The target was a tail terminator protein from Actinomycetes. Its binding site lay mainly across a set of strands and took in some adjoining loop residues. The starting binder was a helical miniprotein of 72 residues.

Target sequence: MTFLPDVVEGLARLLDEHGVGTYRPDGVYAASETAITDTVMPEAPDRAIVLTAYPIDESAALTDTVLAVQVRTRAGPDPREVAALDDAVFAALHASGRLTLGTARITLIYRFSAGSLGADANGRQERTSNYRVRANRPHPHLD

Starting binder sequence: SVAEIRRLVLENADKMTPEQAELVIDALFEFLGNPAVAFAISRGLIRAMYKNGSITEEEKERLERAVYKHFQ

Co-folded model of the target and the binder:
């Protein structure tokens, strides 16, 4: 099991559980849904949350791992819609702790940067946010 | 505007070497004043260059590391 894919899938499922979007790892999204995807911004539906994990060389503890997740959000042409979607993601993720996401135990998630990307070629508004994720891995000498 | 900068960068993705792209990435982080925006535009550039065949997977990974260093 690799650490980064487990965290992305776990965050996607967490967002789905909180009703922020719909995570369908092997399916097609309906036009009315807010798609949660890994890495690739989908052509449709208009509403999307795209999660991209990347490493940060910030860890100081033996068992601690720090990574980051970019969250891109897209909605319709009204920038208030994507702002509300971005706020819903923030409410679900920011200052969260003591979570288990796959094999990772998350001690803290927080947003450290955010901004507007303006409209895409089809006039759909986008935002981008970055979250730091501090996690502990299970100790290797159990059993 | 951010949208105009994003569009200009992406329109030129097929006209850059990996070395030129790295310079553009560093300039985005220096000029834009918002690292989240610079990050997103930089990642978009790298993805466009890879998708259009301008860079190899190894060069893509190198450029990605160049982006991540701004968050170290």
């Amino acid at each position: 099991m690799t650490f980064l894919p487990d965290v992305v899938e776990g965050l996607a499922r967490l967002l789905d559980e909180h009703g922020v979007g719909t995570y369908r790892p092997d399916g097609v999204y309906a036009a009315s849904e807010t798609a949660i995807t890994d890495t690739v911004m989908p052509e449709a539906p208009d509403r999307a949350i795209v999660l991209t994990a990347y490493p940060i060389d910030e860890s100081a503890a033996l068992t601690d791992t720090v990574l980051a997740v970019q969250v891109r959000t897209r909605a319709g042409p009204d920038p208030r819609e994507v702002a509300a979607l971005d706020d819903a993601v923030f409410a679900a993720l920011h200052a969260s702790g003591r979570l288990t996401l796959g094999t990772a135990r998350i001690t803290l998630i927080y947003r450290f940067s955010a901004g507007s990307l303006g409209a895409d070629a089809n006039g759909r508004q986008e935002r981008t946010s970055n979250y730091r994720v501090r996690a502990n891995r299970p100790h290797p000498h159990l059993d | 505007s951010v949208a105009e900068i994003r569009r200009l960068v992406l329109e030129n993705a097929d006209k850059m070497t990996p070395e030129q792209a790295e310079l553009v990435i560093d300039a985005l982080f220096e000029f834009l004043g918002n690292p989240a925006v610079a990050f997103a535009i930089s990642r978009g550039l790298i993805r466009a260059m890879y998708k259009n065949g301008s860079i190899t997977e190894e060069e893509k990974e190198r450029l990605e590391r160049a982006v991540y260093k701004h968050f170290q």

All structures and binding outcomes described here were computed predictions, and none came from an experiment. Each mutant was compared with the parent sequence, meaning the best design up to that point.

The first mutation was Arg6→Glu in binder helix 1, where the arginine formed a salt bridge with target Glu126 but lay near the like-charged target Arg72. Predicted binding was reduced. Glu6 paired with Arg72 instead, an exchange that apparently did not repay the loss of the original bridge.

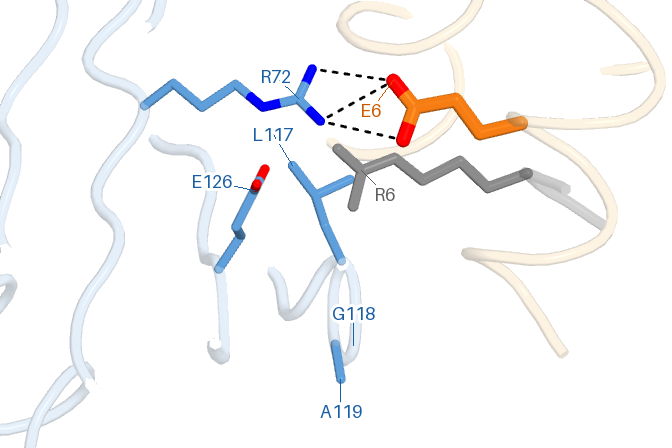
Arg6→Glu near target Arg72 and Glu126, with the old side chain in gray, the new one in orange and target residues in blue. Dashes in these pictures mark polar contacts in a single prediction; the description keeps to bonds found in a majority of the models.

Ala40→Tyr altered a helix 3 residue that rested against target Leu117 and Thr128. The modelled interface deteriorated severely. No reliable binding arrangement emerged, suggesting that the ring needed more room than was available.

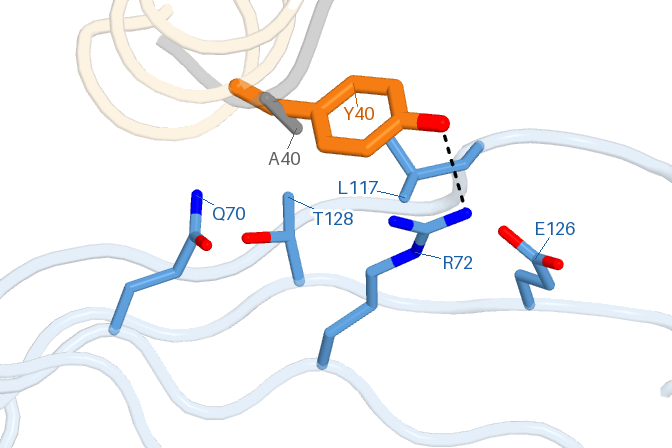
Ala40→Tyr with target Arg72, Leu117 and Thr128.

In helix 4, Phe71→Tyr added a hydroxyl to a ring that contacted target Tyr54, Phe112 and Asn130. By the model, this mutant was far less likely to bind. Its placement became uncertain, perhaps because the site could not accommodate a longer, more polar side chain.

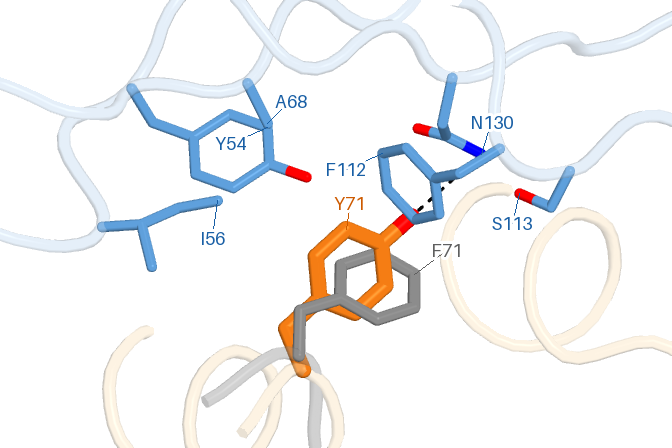
Phe71→Tyr with target Tyr54, Phe112 and Asn130.

Arg43→Gln and Tyr68→Leu were introduced together. Arg43, in helix 3, had only grazed target Thr39 and Thr52, while Tyr68, in helix 4, lay against target Tyr54 and Pro55. Predicted affinity increased, and this mutant became the parent sequence. Gln43 hydrogen-bonded to target Gln70, Leu68 kept the Tyr54 contact, and binder Arg47 now approached target Arg72. The new hydrogen bond may have helped, but the two mutations were not tested separately.

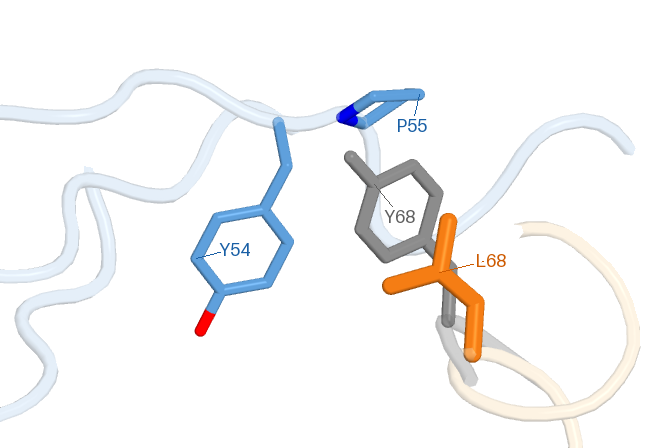
Tyr68→Leu with target Tyr54 and Pro55.

Arg47→Phe removed that helix 3 positive charge from the vicinity of target Arg72. Predicted binding was reduced. Phe47 found no stable partner, and binder Phe71 lost contact with target Tyr54, which may have outweighed any relief of repulsion.

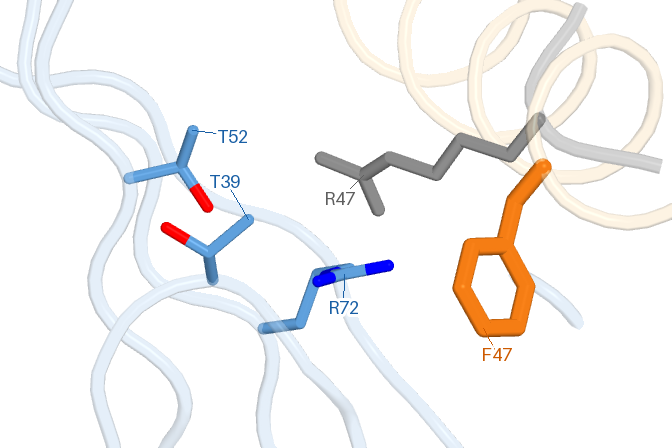
Arg47→Phe with target Thr39, Thr52 and Arg72.

Ala40→His again changed the residue facing target Leu117 and Thr128. Predicted affinity fell sharply. As with tyrosine, the binder could not be placed with confidence, consistent with a space too tight for a ring.

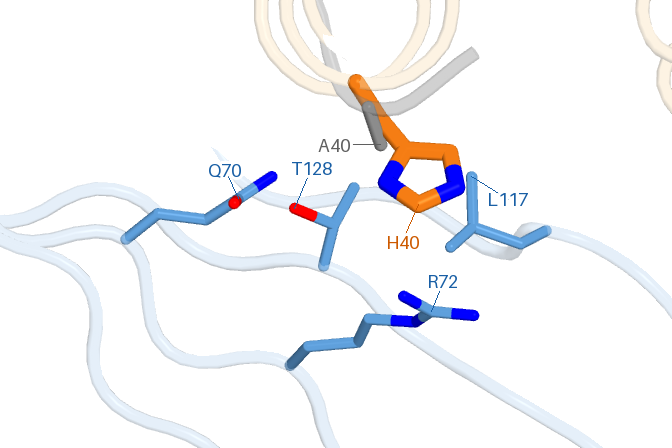
Ala40→His with target Arg72, Leu117 and Thr128.

The next mutant combined Leu68→Lys, at a contact with target Tyr54, and Gln72→Asp, at the binder's C-terminus, which had lightly brushed target Ile56 and Asp57. The modelled interface deteriorated. Lys68 hydrogen-bonded to the backbone of target Pro55 instead of packing on Tyr54, and Asp72 made no lasting contact. Lost hydrophobic packing or repulsion from Asp57 could have been responsible.

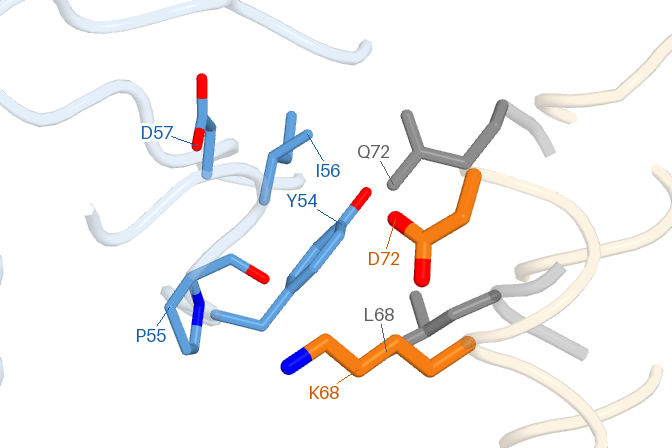
Leu68→Lys and Gln72→Asp with target Tyr54, Pro55, Ile56 and Asp57.

Phe71→Leu replaced the ring lying against target Tyr54, Phe112 and Asn130. The model rated this mutant more likely to bind, and it became the parent sequence. Leu71 retained only the Tyr54 contact, but binder Gln72 now packed against target Asp57 and hydrogen-bonded to its backbone. Binder Arg6 shifted its backbone hydrogen bond from target Ala119 to Leu117, while binder Val37 lost its Leu117 contact. The smaller side chain may have let the C-terminus settle closer.

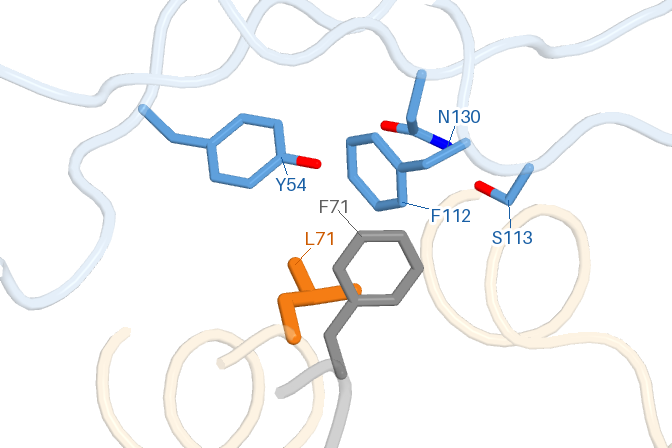
Phe71→Leu with target Tyr54, Phe112 and Asn130.

Ala48→Lys, at a helix 3 position without a persistent target contact, was paired with Leu71→Phe, beside target Tyr54. Predicted affinity decreased. Lys48 remained unengaged, and Phe71 packed on Tyr54. Binder Val37 regained target Leu117, whereas binder Arg6 lost its hydrogen bond there. This fitted a preference for leucine at position 71, although the lysine could also have contributed.

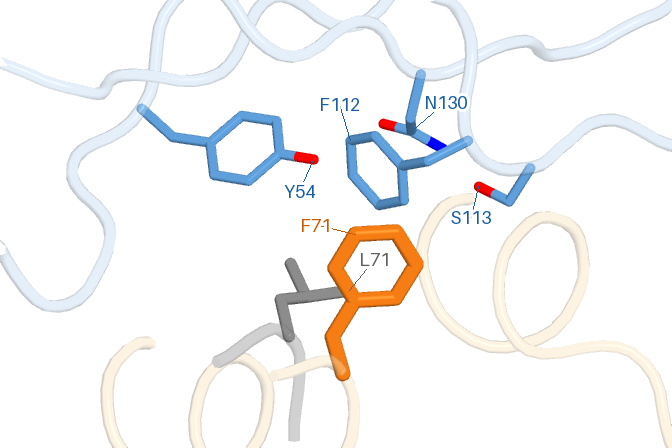
Leu71→Phe with target Tyr54, Phe112 and Asn130.

Phe39→Leu and Gln43→Lys changed two helix 3 residues, the former packed against target Tyr54 and Gln70 and the latter hydrogen-bonded to Gln70. Predicted binding was greatly reduced. The model found no dependable docking arrangement, possibly because both contacts with Gln70 were disturbed at once.

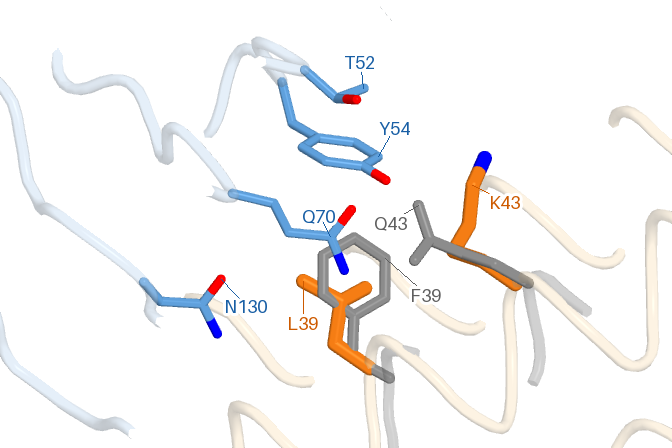
Phe39→Leu and Gln43→Lys with target Tyr54 and Gln70.

Gln72→Tyr replaced the terminal binder residue, which touched target Asp57 and hydrogen-bonded to its backbone. Predicted affinity dropped steeply. Tyr72 still lay against Asp57 but lacked the hydrogen bond, suggesting that packing alone was insufficient here.

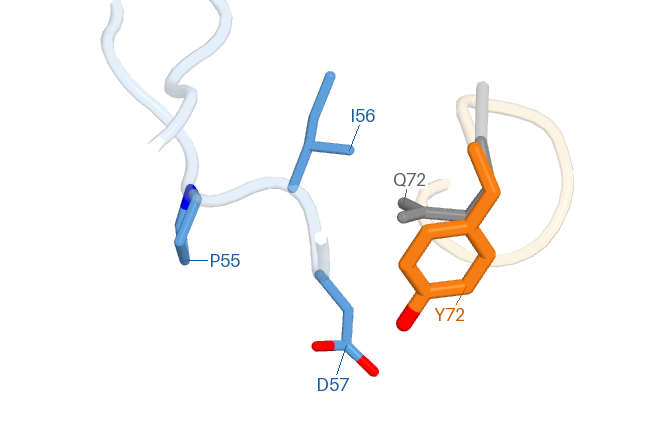
Gln72→Tyr with target Pro55, Ile56 and Asp57.

Ala3→Val and Arg6→Tyr were made together in helix 1. Ala3 had skimmed target residues Leu117 to Ala119, while Arg6, near target Arg72, bonded to target Glu126 and the Leu117 backbone. This mutant was much less likely to bind, by the model. Val3 packed on target Gly118, but Tyr6 only grazed Arg72 and Leu117, and binder Gln72 lost its hold on target Asp57. Loss of the arginine's polar bonds was a plausible cause.

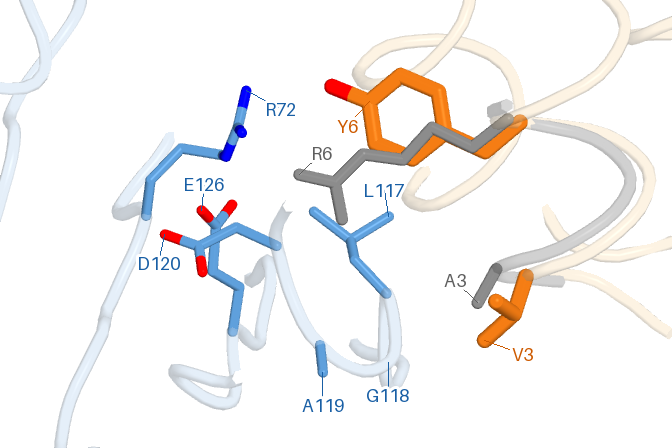
Ala3→Val and Arg6→Tyr with target Arg72, Leu117, Gly118 and Glu126.

Phe39→Leu, facing target Tyr54 and Gln70, was next combined with Gln72→Asn, at the contact with target Asp57. The modelled interface deteriorated markedly. Leu39 reached Tyr54 but not Gln70, and Asn72 left Asp57, hydrogen-bonding through its backbone to target Arg132. Either smaller side chain might have lacked the necessary reach.

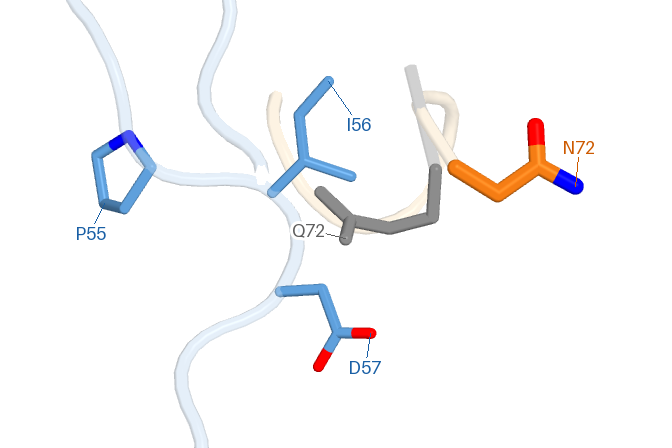
Gln72→Asn with target Pro55, Ile56 and Asp57.

Phe39→Arg changed the same ring against target Tyr54 and Gln70, this time alone. A large decrease in predicted affinity followed. No trustworthy complex was obtained, suggesting that a flexible, charged side chain could not replace the aromatic packing.

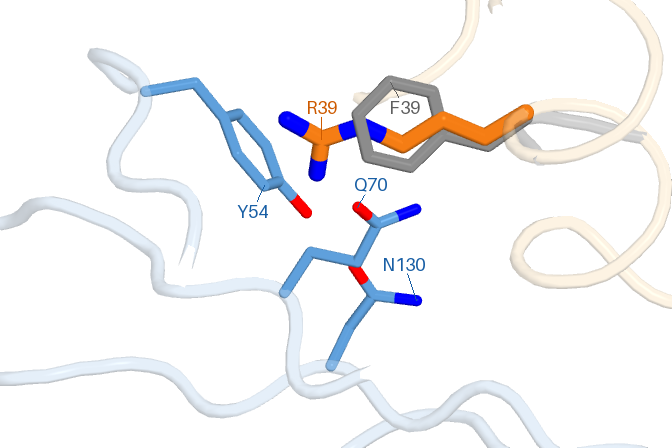
Phe39→Arg, superimposed on the parent's pose, with target Tyr54, Gln70 and Asn130.

Asn34→Asp altered a binder loop residue hydrogen-bonded to the backbone of target Ala114, and Phe39→Ile accompanied it at the contact with target Tyr54 and Gln70. Predicted binding was strongly reduced. The binder's position was unresolved. Aspartate lacks asparagine's side-chain hydrogen-bond donor and isoleucine lacks a flat ring, so either could have mattered.

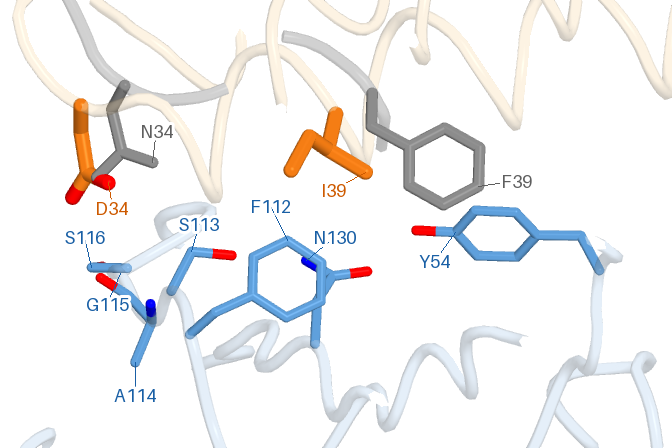
Asn34→Asp and Phe39→Ile with target Tyr54 and Ala114.

Ala3→Met and Arg6→His revisited helix 1, where the alanine lay at the edge of target Leu117 to Ala119 and the arginine bonded to target Glu126 and Leu117. The model judged binding far less likely. Met3 merely brushed Ala119 and His6 merely brushed Leu117, again pointing to the missing arginine bonds without isolating their effect.

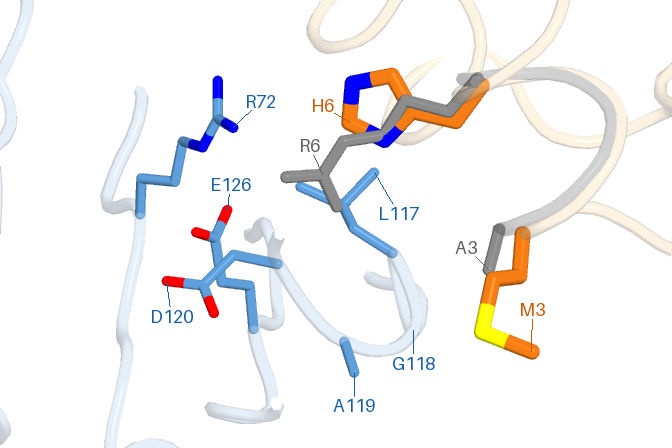
Ala3→Met and Arg6→His with target Leu117, Ala119 and Glu126.

Arg6→Asp and Phe39→Gln replaced both the partner of target Glu126 and Leu117 and the ring on target Tyr54 and Gln70. Predicted affinity decreased greatly. Asp6 had no consistent contact, while Gln39 hydrogen-bonded to target Tyr54 and Asn130. Binder Ala36 gained a contact with target Thr128, and the backbone of binder Leu71 bonded to target Arg132. These additions apparently could not offset the lost salt bridge and ring packing.

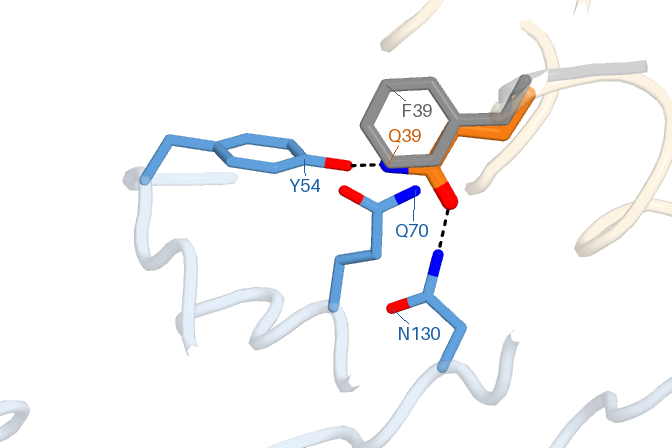
Phe39→Gln with target Tyr54, Gln70 and Asn130.

Val2→His changed a helix 1 residue that sat against target Leu117. Predicted binding was reduced. His2 made only a glancing contact with target Ser116. Binder Arg6 now packed on Leu117, and binder Asn34 and Pro35 engaged target Ser113, but the valine's hydrophobic contact was probably worth more.

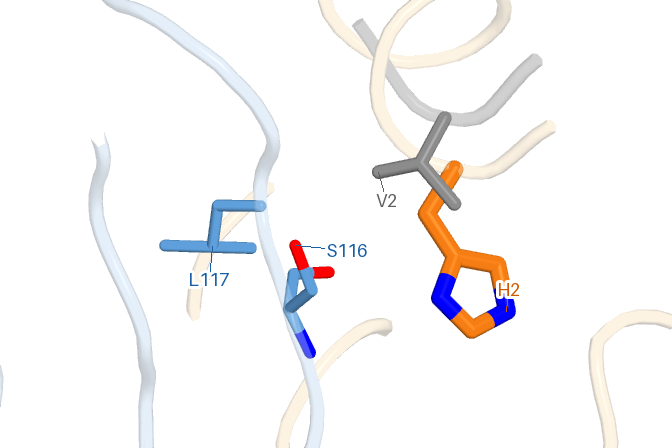
Val2→His with target Ser116 and Leu117.

Gly44→Asp added a side chain at a helix 3 position that had no regular target contact. The modelled interface improved, and the mutation was retained. Asp44 formed a salt bridge with target Arg72, and the backbone of binder Ala40 hydrogen-bonded to the same arginine, although binder Arg6 lost its bond to target Leu117. Unlike Arg6→Glu, this mutation engaged Arg72 while preserving the bridge to target Glu126, which probably explained the gain.

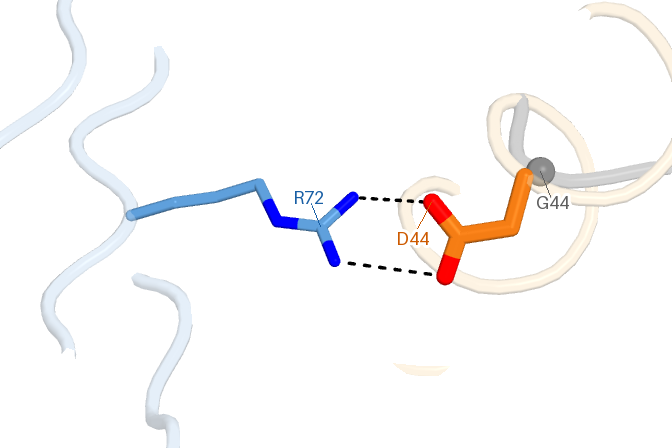
Gly44→Asp with target Arg72.

The best design overall carried Arg43→Gln, Gly44→Asp, Tyr68→Leu and Phe71→Leu. Its interface was modelled with confidence, and its predicted binding was greatly improved over that of the starting binder.

Final binder sequence: SVAEIRRLVLENADKMTPEQAELVIDALFEFLGNPAVAFAISQDLIRAMYKNGSITEEEKERLERAVLKHLQ

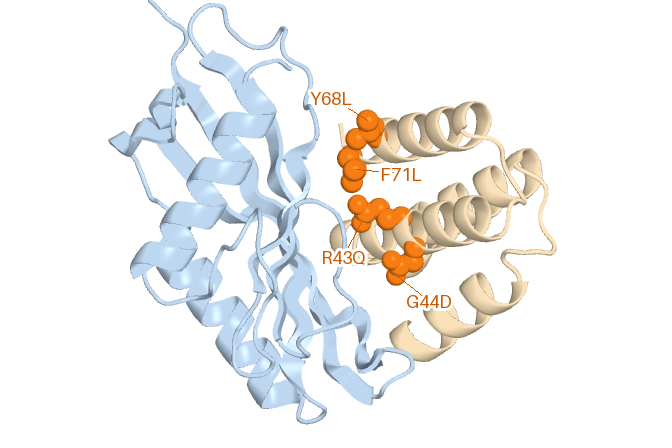
The final complex, with the target in pale blue, the binder in pale orange and the mutated side chains as orange spheres.

Against this target, the predictions favored hydrophobic cover for Tyr54, supplied by binder Phe39, Leu68 and Leu71, and for Leu117, supplied by binder Val2, Val37 and Ala40. They also favored separate partners for the target's opposite charges, with binder Arg6 facing Glu126 and binder Asp44 facing Arg72. Binder amides completed the interface: Asn34 at the backbone of target Ala114, Gln43 at target Gln70, and Gln72 at the backbone of target Pro55 and Asp57.

The predictions disfavored rings at binder position 40, anything tried that was bulkier than leucine at 71, histidine at 2, phenylalanine at 47 and tyrosine at 72. Every mutant lacking Arg6 or Phe39 also had poorer predicted binding, although most carried a second mutation, so the model favored keeping both.